Designing a minibinder against the CobW C-terminal domain

The target is the CobW C-terminal domain of human zinc-regulated GTPase metalloprotein activator 1B. Its binding site is a pair of strands and the loop between them, flanked by a helix, and it mixes hydrophobic side chains with several acidic ones. The binder is an 81-residue miniprotein. All structures and effects on binding described here come from computational prediction, and none has been measured.

Target sequence: IVTITFEVPGNAKEEHLNMFIQNLLWEKNVRNKDNHCMEVIRLKGLVSIKDKSQQVIVQGVHELYDLEETPVSWKDDTERTNRLVLLGRNLDKDILKQLFIATV

Starting binder sequence: QAYYDRQAERAAEIVREQRGVTLVEIRREVVDGTAIFTATYIKDGRERERVFRARARDSKATGVYRAASPNGPALERVTVQ

Predicted complex (target, then binder):
């Protein structure tokens, strides 16, 4: 079991973000370099969703997840940065980061 | 429906990790392959909602879960026709 963390600048498209999470947690169709399924046990994230001014928290526990807007706003004059922490088995940080980048 | 009961329990655990909250109920409905769990809880004297998603196992599954006691971990499934 390992923990990985990465940051990606930009604003995630909500539909694409949901698909990213669902592929990891529901379909389990994301594989590492050894062709093993990545198993995500816990997911936490602070994300910026396109067209939302509020910071959004992502939490996932096995197949259950939620996106919750917080009362904290992103500042208008700075680049927004998404930060994700994943706990699980067979995780590949670079692959997961590239998949998240595709949501932006 | 052991799968849905487990997801409702996980949602309840997440809500109860917050300080000063009292879980009231969790409603489950299925929309387009997604099981949506809407948790209603009290924080600071105000009713709040938090929405969780999980994969649906079938489209007919509906349910309401209520806390068996105000601060207890147990959920009771309420039969909904």
């Amino acid at each position: 079991i390992v923990t990985i963390t990465f940051e990606v600048p930009g604003n995630a498209k909500e539909e694409h973000l949901n698909m990213f999470i669902q592929n990891l947690l529901w379909e389990k169709n994301v594989r590492n370099k050894d062709n093993h399924c990545m198993e995500v046990i816990r997911l936490k994230g602070l994300v910026s969703i396109k067209d939302k001014s509020q910071q959004v928290i992502v939490q996932g526990v096995h197949e259950l997840y939620d996106l919750e807007e917080t009362p904290v706003s992103w500042k208008d004059d700075t680049e927004r940065t998404n930060r994700l922490v994943l706990l699980g088995r067979n995780l590949d940080k670079d692959i997961l980061k590239q998949l998240f980048i595709a949501t932006v | 429906q052991a799968y849905y009961d487990r997801q409702a329990e996980r949602a309840a655990e997440i809500v109860r990790e917050q300080r000063g909250v009292t879980l009231v109920e969790i409603r489950r409905e299925v929309v387009d392959g997604t099981a949506i769990f809407t948790a209603t809880y009290i924080k600071d004297g105000r009713e709040r909602e938090r929405v969780f998603r999980a994969r649906a196992r079938d489209s007919k599954a509906t349910g309401v879960y209520r806390a068996a006691s105000p601060n207890g971990p147990a959920l009771e499934r309420v039969t909904v026709q």

In the starting model, the binder's third strand pairs with the target through a backbone hydrogen bond from Arg53 to target Tyr65. Binder Phe37, Phe52 and Ala54 gather around target Leu64, while Tyr3, Arg10 and Ile14 on the binder's first helix cover target Val61 to Glu63. The binder's Arg50, Arg55 and Arg57 meet acidic side chains. This design is the first baseline. Each variant is made from the current baseline and compared with it, and only a predicted improvement is carried forward.

The first replacement is R10A, and predicted binding is essentially unchanged. On the binder's first helix, Arg10 lies against target Val61 and His62, whereas the short alanine only grazes target Leu64. Binder Arg55 also switches its salt bridge from target Glu27 to Glu63, and binder Arg50 loses its bridge to target Glu68. The interface seems able to absorb this rearrangement. Arg10 stays.

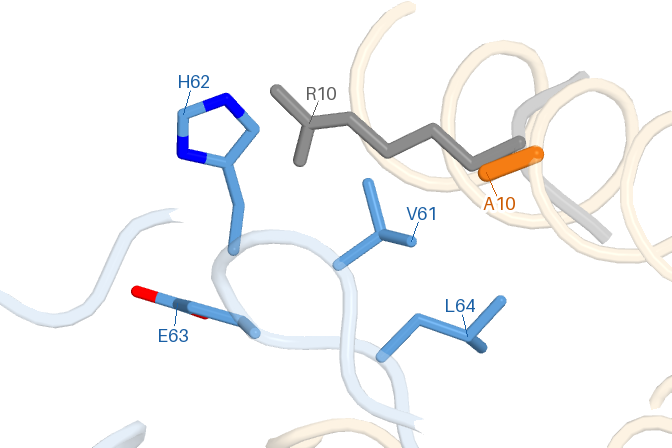
R10A beside target Val61, His62, Glu63 and Leu64, with the old side chain in gray, the new one in orange and target residues in blue. The close-ups each come from a single predicted structure, whose polar contacts are dashed; the description keeps to bonds found in a majority of the models.

When R53L is modeled, the complex is about as stable as before. Leucine keeps both the third strand's backbone hydrogen bond to target Tyr65 and the packing against target Trp26 and Tyr65, which suggests that arginine's charge is dispensable here. Binder Thr34 loses touch with target Trp26, and binder Arg50 with target Glu68, at no evident cost. The baseline is unchanged.

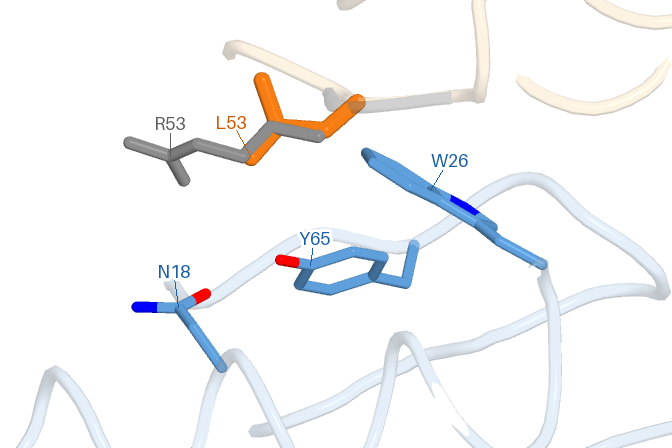
R53L with target Asn18, Trp26 and Tyr65.

The Y3R variant, set against the baseline, is predicted to be a weaker binder. Tyr3, near the start of the binder's first helix, rests against target Glu63 and hydrogen-bonds to it. Arginine could in principle pair with that glutamate, but it finds no lasting contact. Packing also disappears between binder Ile14 and target Val61, and between binder Ala54 and target Leu64, so the tyrosine ring may help seat the binder. Tyr3 is retained.

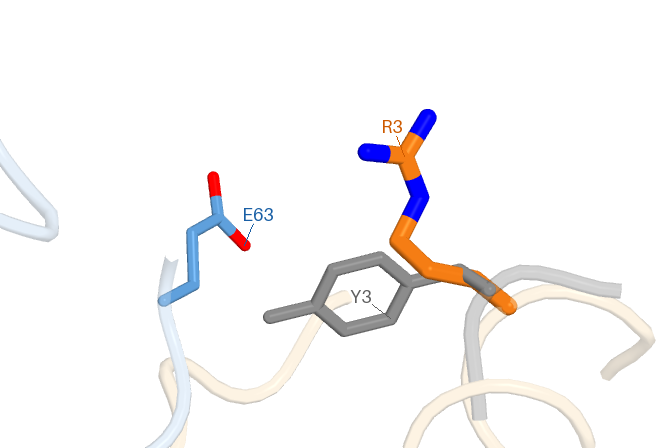
Y3R with target Glu63.

I14L appears to improve binding in the model. Both side chains reach from the first helix to target Val61, and the contacts alone do not explain the gain. Leucine branches farther from the backbone and generally suits a helix better than isoleucine, so it may fit this hydrophobic spot more comfortably. I14L enters the baseline.

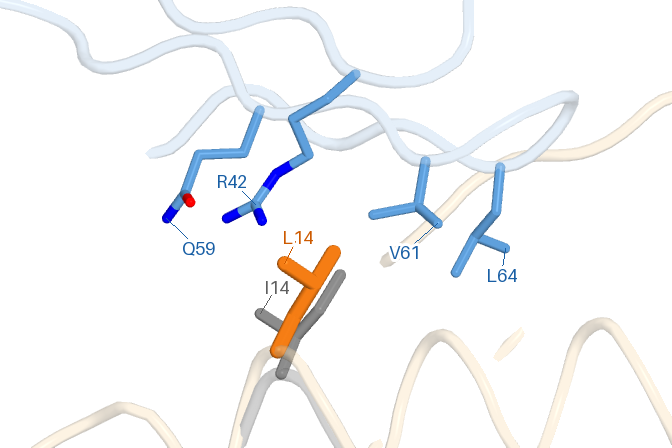
I14L among target Arg42, Gln59, Val61 and Leu64.

A68L is predicted to be neutral for binding. This binder loop position makes no sustained contact with the target as either alanine or leucine, so the added hydrophobic surface has no partner there. A hydrogen bond appears from binder Tyr41 to target Glu68 without a clear benefit, and the alanine stays.

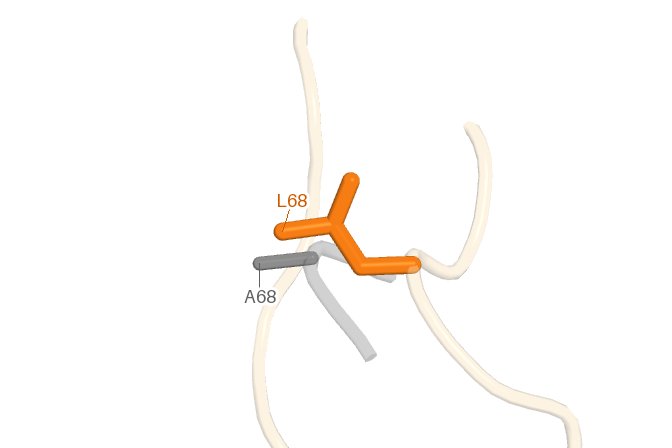
A68L on the binder, with no target residue near enough to show.

For R57H, the prediction is binding on a par with the baseline. Arg57, in a binder loop, forms a salt bridge with target Glu63, which the shorter and mostly uncharged histidine scarcely reaches. That bridge evidently adds little, perhaps because water competes well for charges on a loop. The replacement is not adopted.

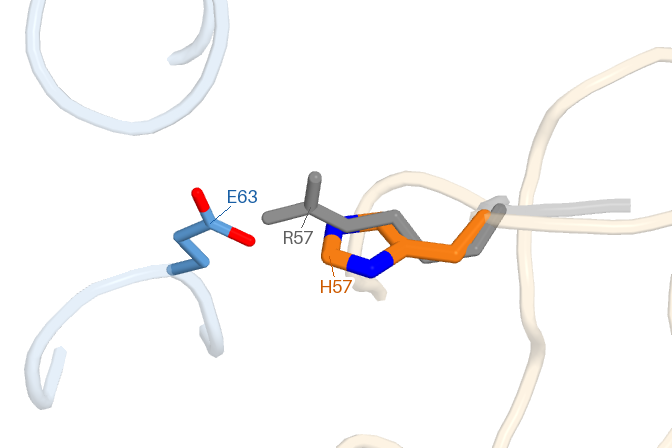
R57H with target Glu63.

Modeling R55N leaves the stability of the complex much the same. Arg55, on the binder's third strand, lies against target Trp26, hydrogen-bonds to its backbone and forms a salt bridge with target Glu27. Asparagine keeps only the tryptophan packing, while binder Arg53 gains a hydrogen bond to target Asn18. The lost polar contacts seem either minor or compensated. Arg55 remains.

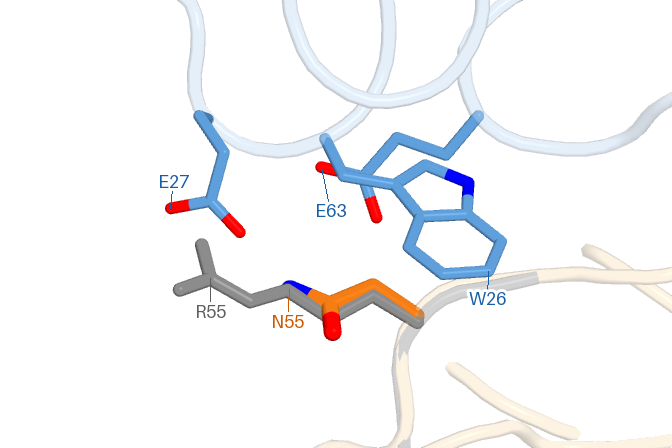
R55N near target Trp26, Glu27 and Glu63.

Compared with the baseline, the R28Q variant is expected to bind slightly more strongly. The position is on the binder's first strand, and neither arginine nor glutamine engages the target in a lasting way. The replacement removes a positive charge, but the contacts offer no reason for the small gain. R28Q is carried forward alongside I14L.

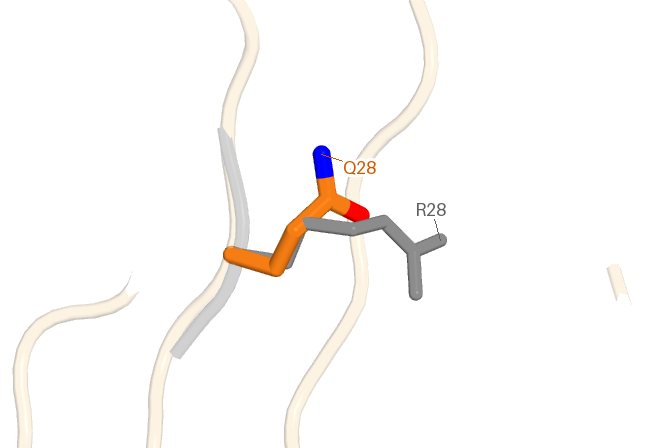
R28Q on the binder, with no target residue in range.

A68L, made again on this new baseline, appears to have no real effect on predicted binding. The loop residue still has no firm hold on the target. This time binder Leu14 picks up a contact with target Gln59, but the design is no better overall and keeps its alanine.

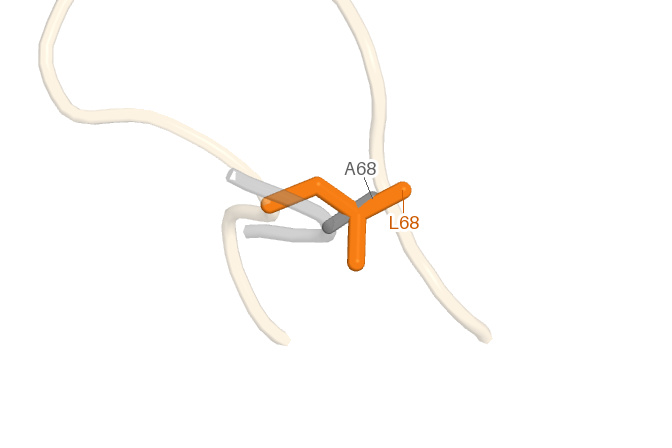
A68L, again with no target residue close enough to draw.

R50D is computed to be unfavorable for binding. From the binder's third strand, Arg50 forms salt bridges with target Asp66 and Glu68 and also rests against the latter. Aspartate removes both bridges and puts a negative charge near that same glutamate, so lost attraction and added repulsion are the likely causes. New contacts elsewhere, including a salt bridge from binder Glu13 to target Arg42, do not make up the difference. The baseline keeps Arg50.

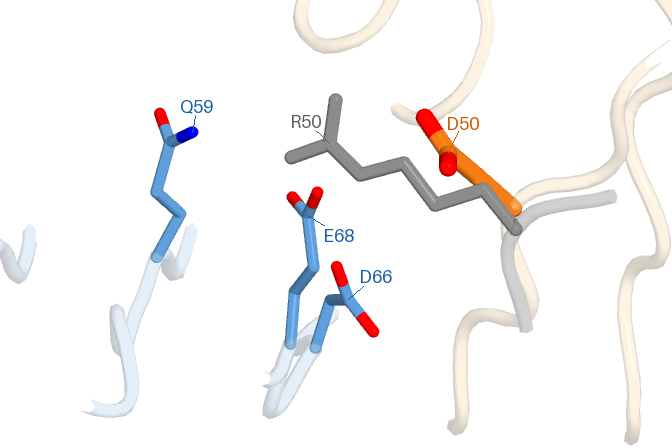
R50D facing target Gln59, Asp66 and Glu68.

With R50Y, predicted binding is greatly weakened. Tyrosine still leans on target Glu68 but cannot form either salt bridge. The disturbance also spreads: binder Tyr3 loses its hydrogen bond to target Glu63, and binder Thr34 and Arg53 both come away from target Trp26. Since this neutral ring fares worse than aspartate, charge is probably only part of the story, and its bulk may shift how the binder sits. The variant is set aside.

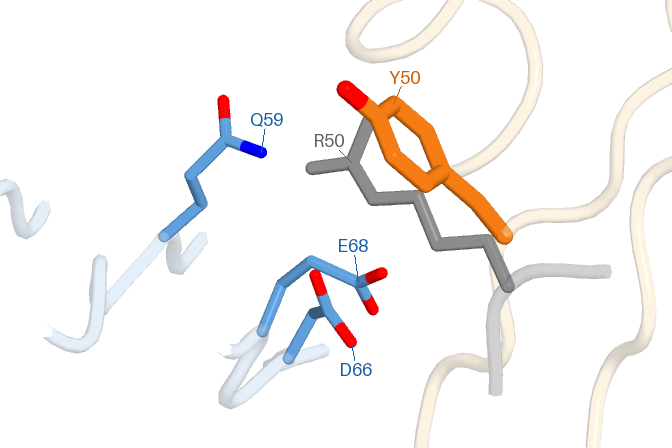
R50Y with target Gln59, Asp66 and Glu68.

When R50H is modeled, the complex is destabilized. Histidine touches target Glu68 and hydrogen-bonds to it, but has no contact with target Asp66. Around target Glu63, binder Arg10 gains a salt bridge and binder Tyr3 loses its hydrogen bond. A short, mostly neutral polar group seems a poor substitute for a long cation that spans both acids, and Arg50 stays.

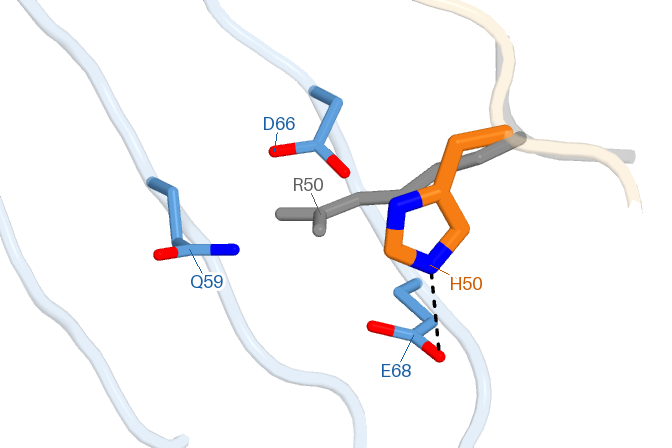
R50H beside target Gln59, Asp66 and Glu68.

The R55F variant is predicted to bind about as well as the baseline. Phenylalanine preserves the third strand's packing against target Trp26 and gives up the salt bridge to target Glu27, while binder Leu14 gains contact with target Gln59. Arginine, asparagine and phenylalanine all reach the tryptophan with similar results, so this position looks tolerant. The replacement is not kept.

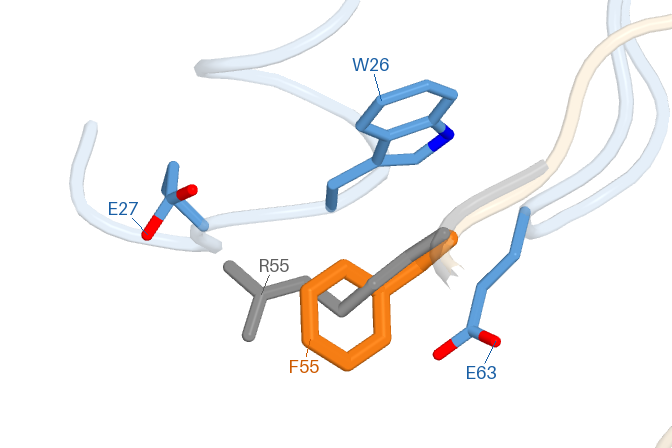
R55F with target Trp26, Glu27 and Glu63.

R53L, now in the presence of I14L and R28Q, again appears to leave modeled binding where it was. Leucine holds the backbone hydrogen bond and packing with target Tyr65, although both it and binder Thr34 lose contact with target Trp26. A backbone bond needs no particular side chain, which may explain why the replacement is tolerated both times. The baseline retains Arg53.

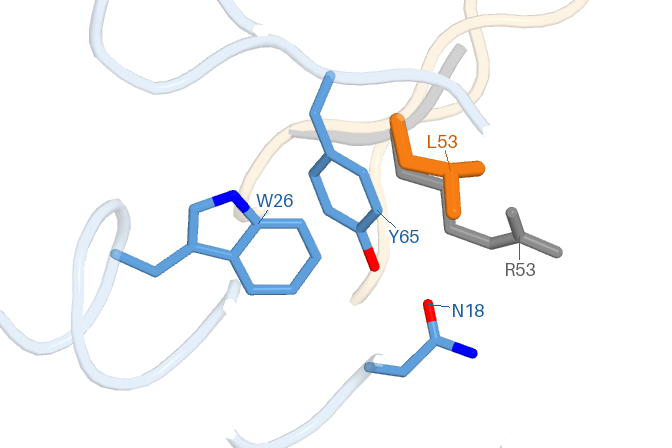
R53L alongside target Asn18, Trp26 and Tyr65.

E49Y is neutral for binding in the prediction. Glu49, on the binder's third strand, only brushes target Glu68, and tyrosine makes no persistent contact. Neighboring binder Arg50 loses its packing against that glutamate but keeps its salt bridges. Adjacent side chains on a strand point in opposite directions, which may be why this position matters less than its neighbor. Glu49 stays.

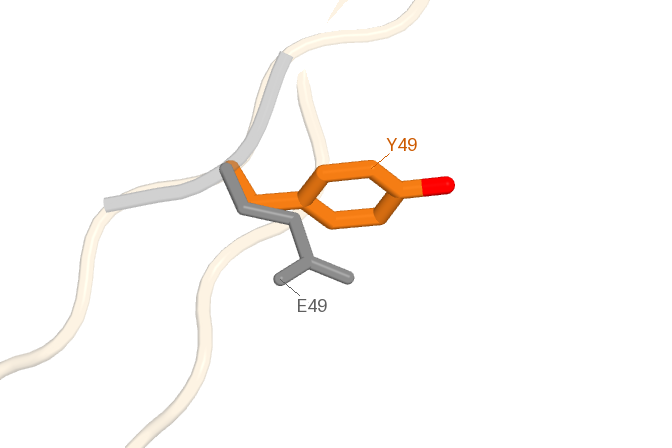
E49Y on the binder, with no target residue near enough to appear.

For Q1N, the prediction is improved binding. The replacement shortens the amide side chain at the binder's N-terminus by one methylene group. Neither residue settles against the target, so the contacts leave this gain unexplained. Q1N joins I14L and R28Q in the baseline.

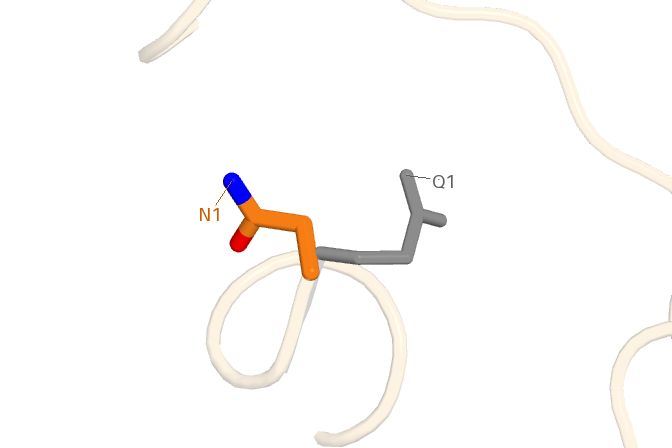
Q1N on the binder, with no target residue within drawing distance.

When S59P is modeled, the complex is neither clearly stabilized nor destabilized. Proline restricts the backbone and can stiffen a loop, but this binder loop position has no regular target partner with either residue. Added packing of binder Leu14 against target Gln59, and of binder Phe52 against target Tyr65, brings no clear advantage. The serine is kept.

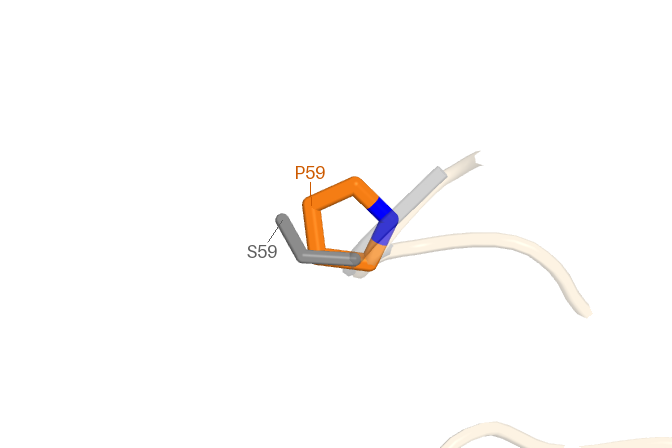
S59P on the binder, with no target residue close enough to show.

The R50L variant, set against the baseline, is a weaker binder in the model. Leucine maintains packing against target Glu68 but has no charge to offer it or target Asp66, and a new contact between binder Leu14 and target Gln59 does not compensate. As with aspartate, tyrosine and histidine, the missing salt bridges are the likeliest cause. Arg50 remains.

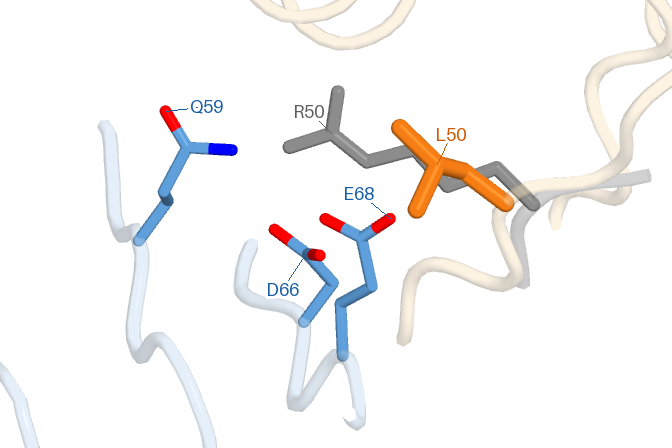
R50L with target Gln59, Asp66 and Glu68.

The best design overall carries Q1N, I14L and R28Q. It is predicted to bind far better than the starting design, and its interface is modeled with confidence. It preserves nearly all the original contacts and also shows a salt bridge from binder Glu17 to target Arg42, which cannot be assigned to any one replacement.

Final binder sequence: NAYYDRQAERAAELVREQRGVTLVEIRQEVVDGTAIFTATYIKDGRERERVFRARARDSKATGVYRAASPNGPALERVTVQ

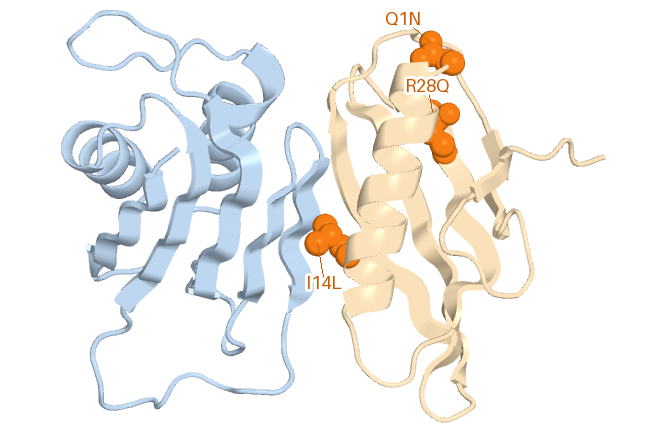
The whole final complex, with the target in pale blue, the binder in pale orange and the side chains changed by Q1N, I14L and R28Q as orange spheres.

For this target, the predictions most clearly favor arginine at binder position 50, facing target Asp66 and Glu68. The bridge to Glu68 can lapse without penalty while the arginine is present, but every replacement tried loses both bridges and weakens predicted binding. On the first helix, they favor tyrosine over arginine at position 3, against target Glu63, and leucine over isoleucine at position 14, against target Val61. The backbone pairing of binder position 53 with target Tyr65 persists throughout. The final design also retains the hydrophobic group of Phe37, Phe52 and Ala54 around target Leu64, although no variant tests those side chains.

Binder positions 10, 49, 53, 55, 57, 59 and 68 tolerate the replacements tried, so a visible contact, even a salt bridge, need not be an important one. Away from the interface, the predictions favor asparagine at position 1 and, slightly, glutamine at position 28, for reasons the contacts do not reveal. The favored binder keeps its strand pairing and hydrophobic packing, holds Tyr3 and Leu14 against the target, and avoids trading Arg50 for an acidic or neutral side chain, above all tyrosine.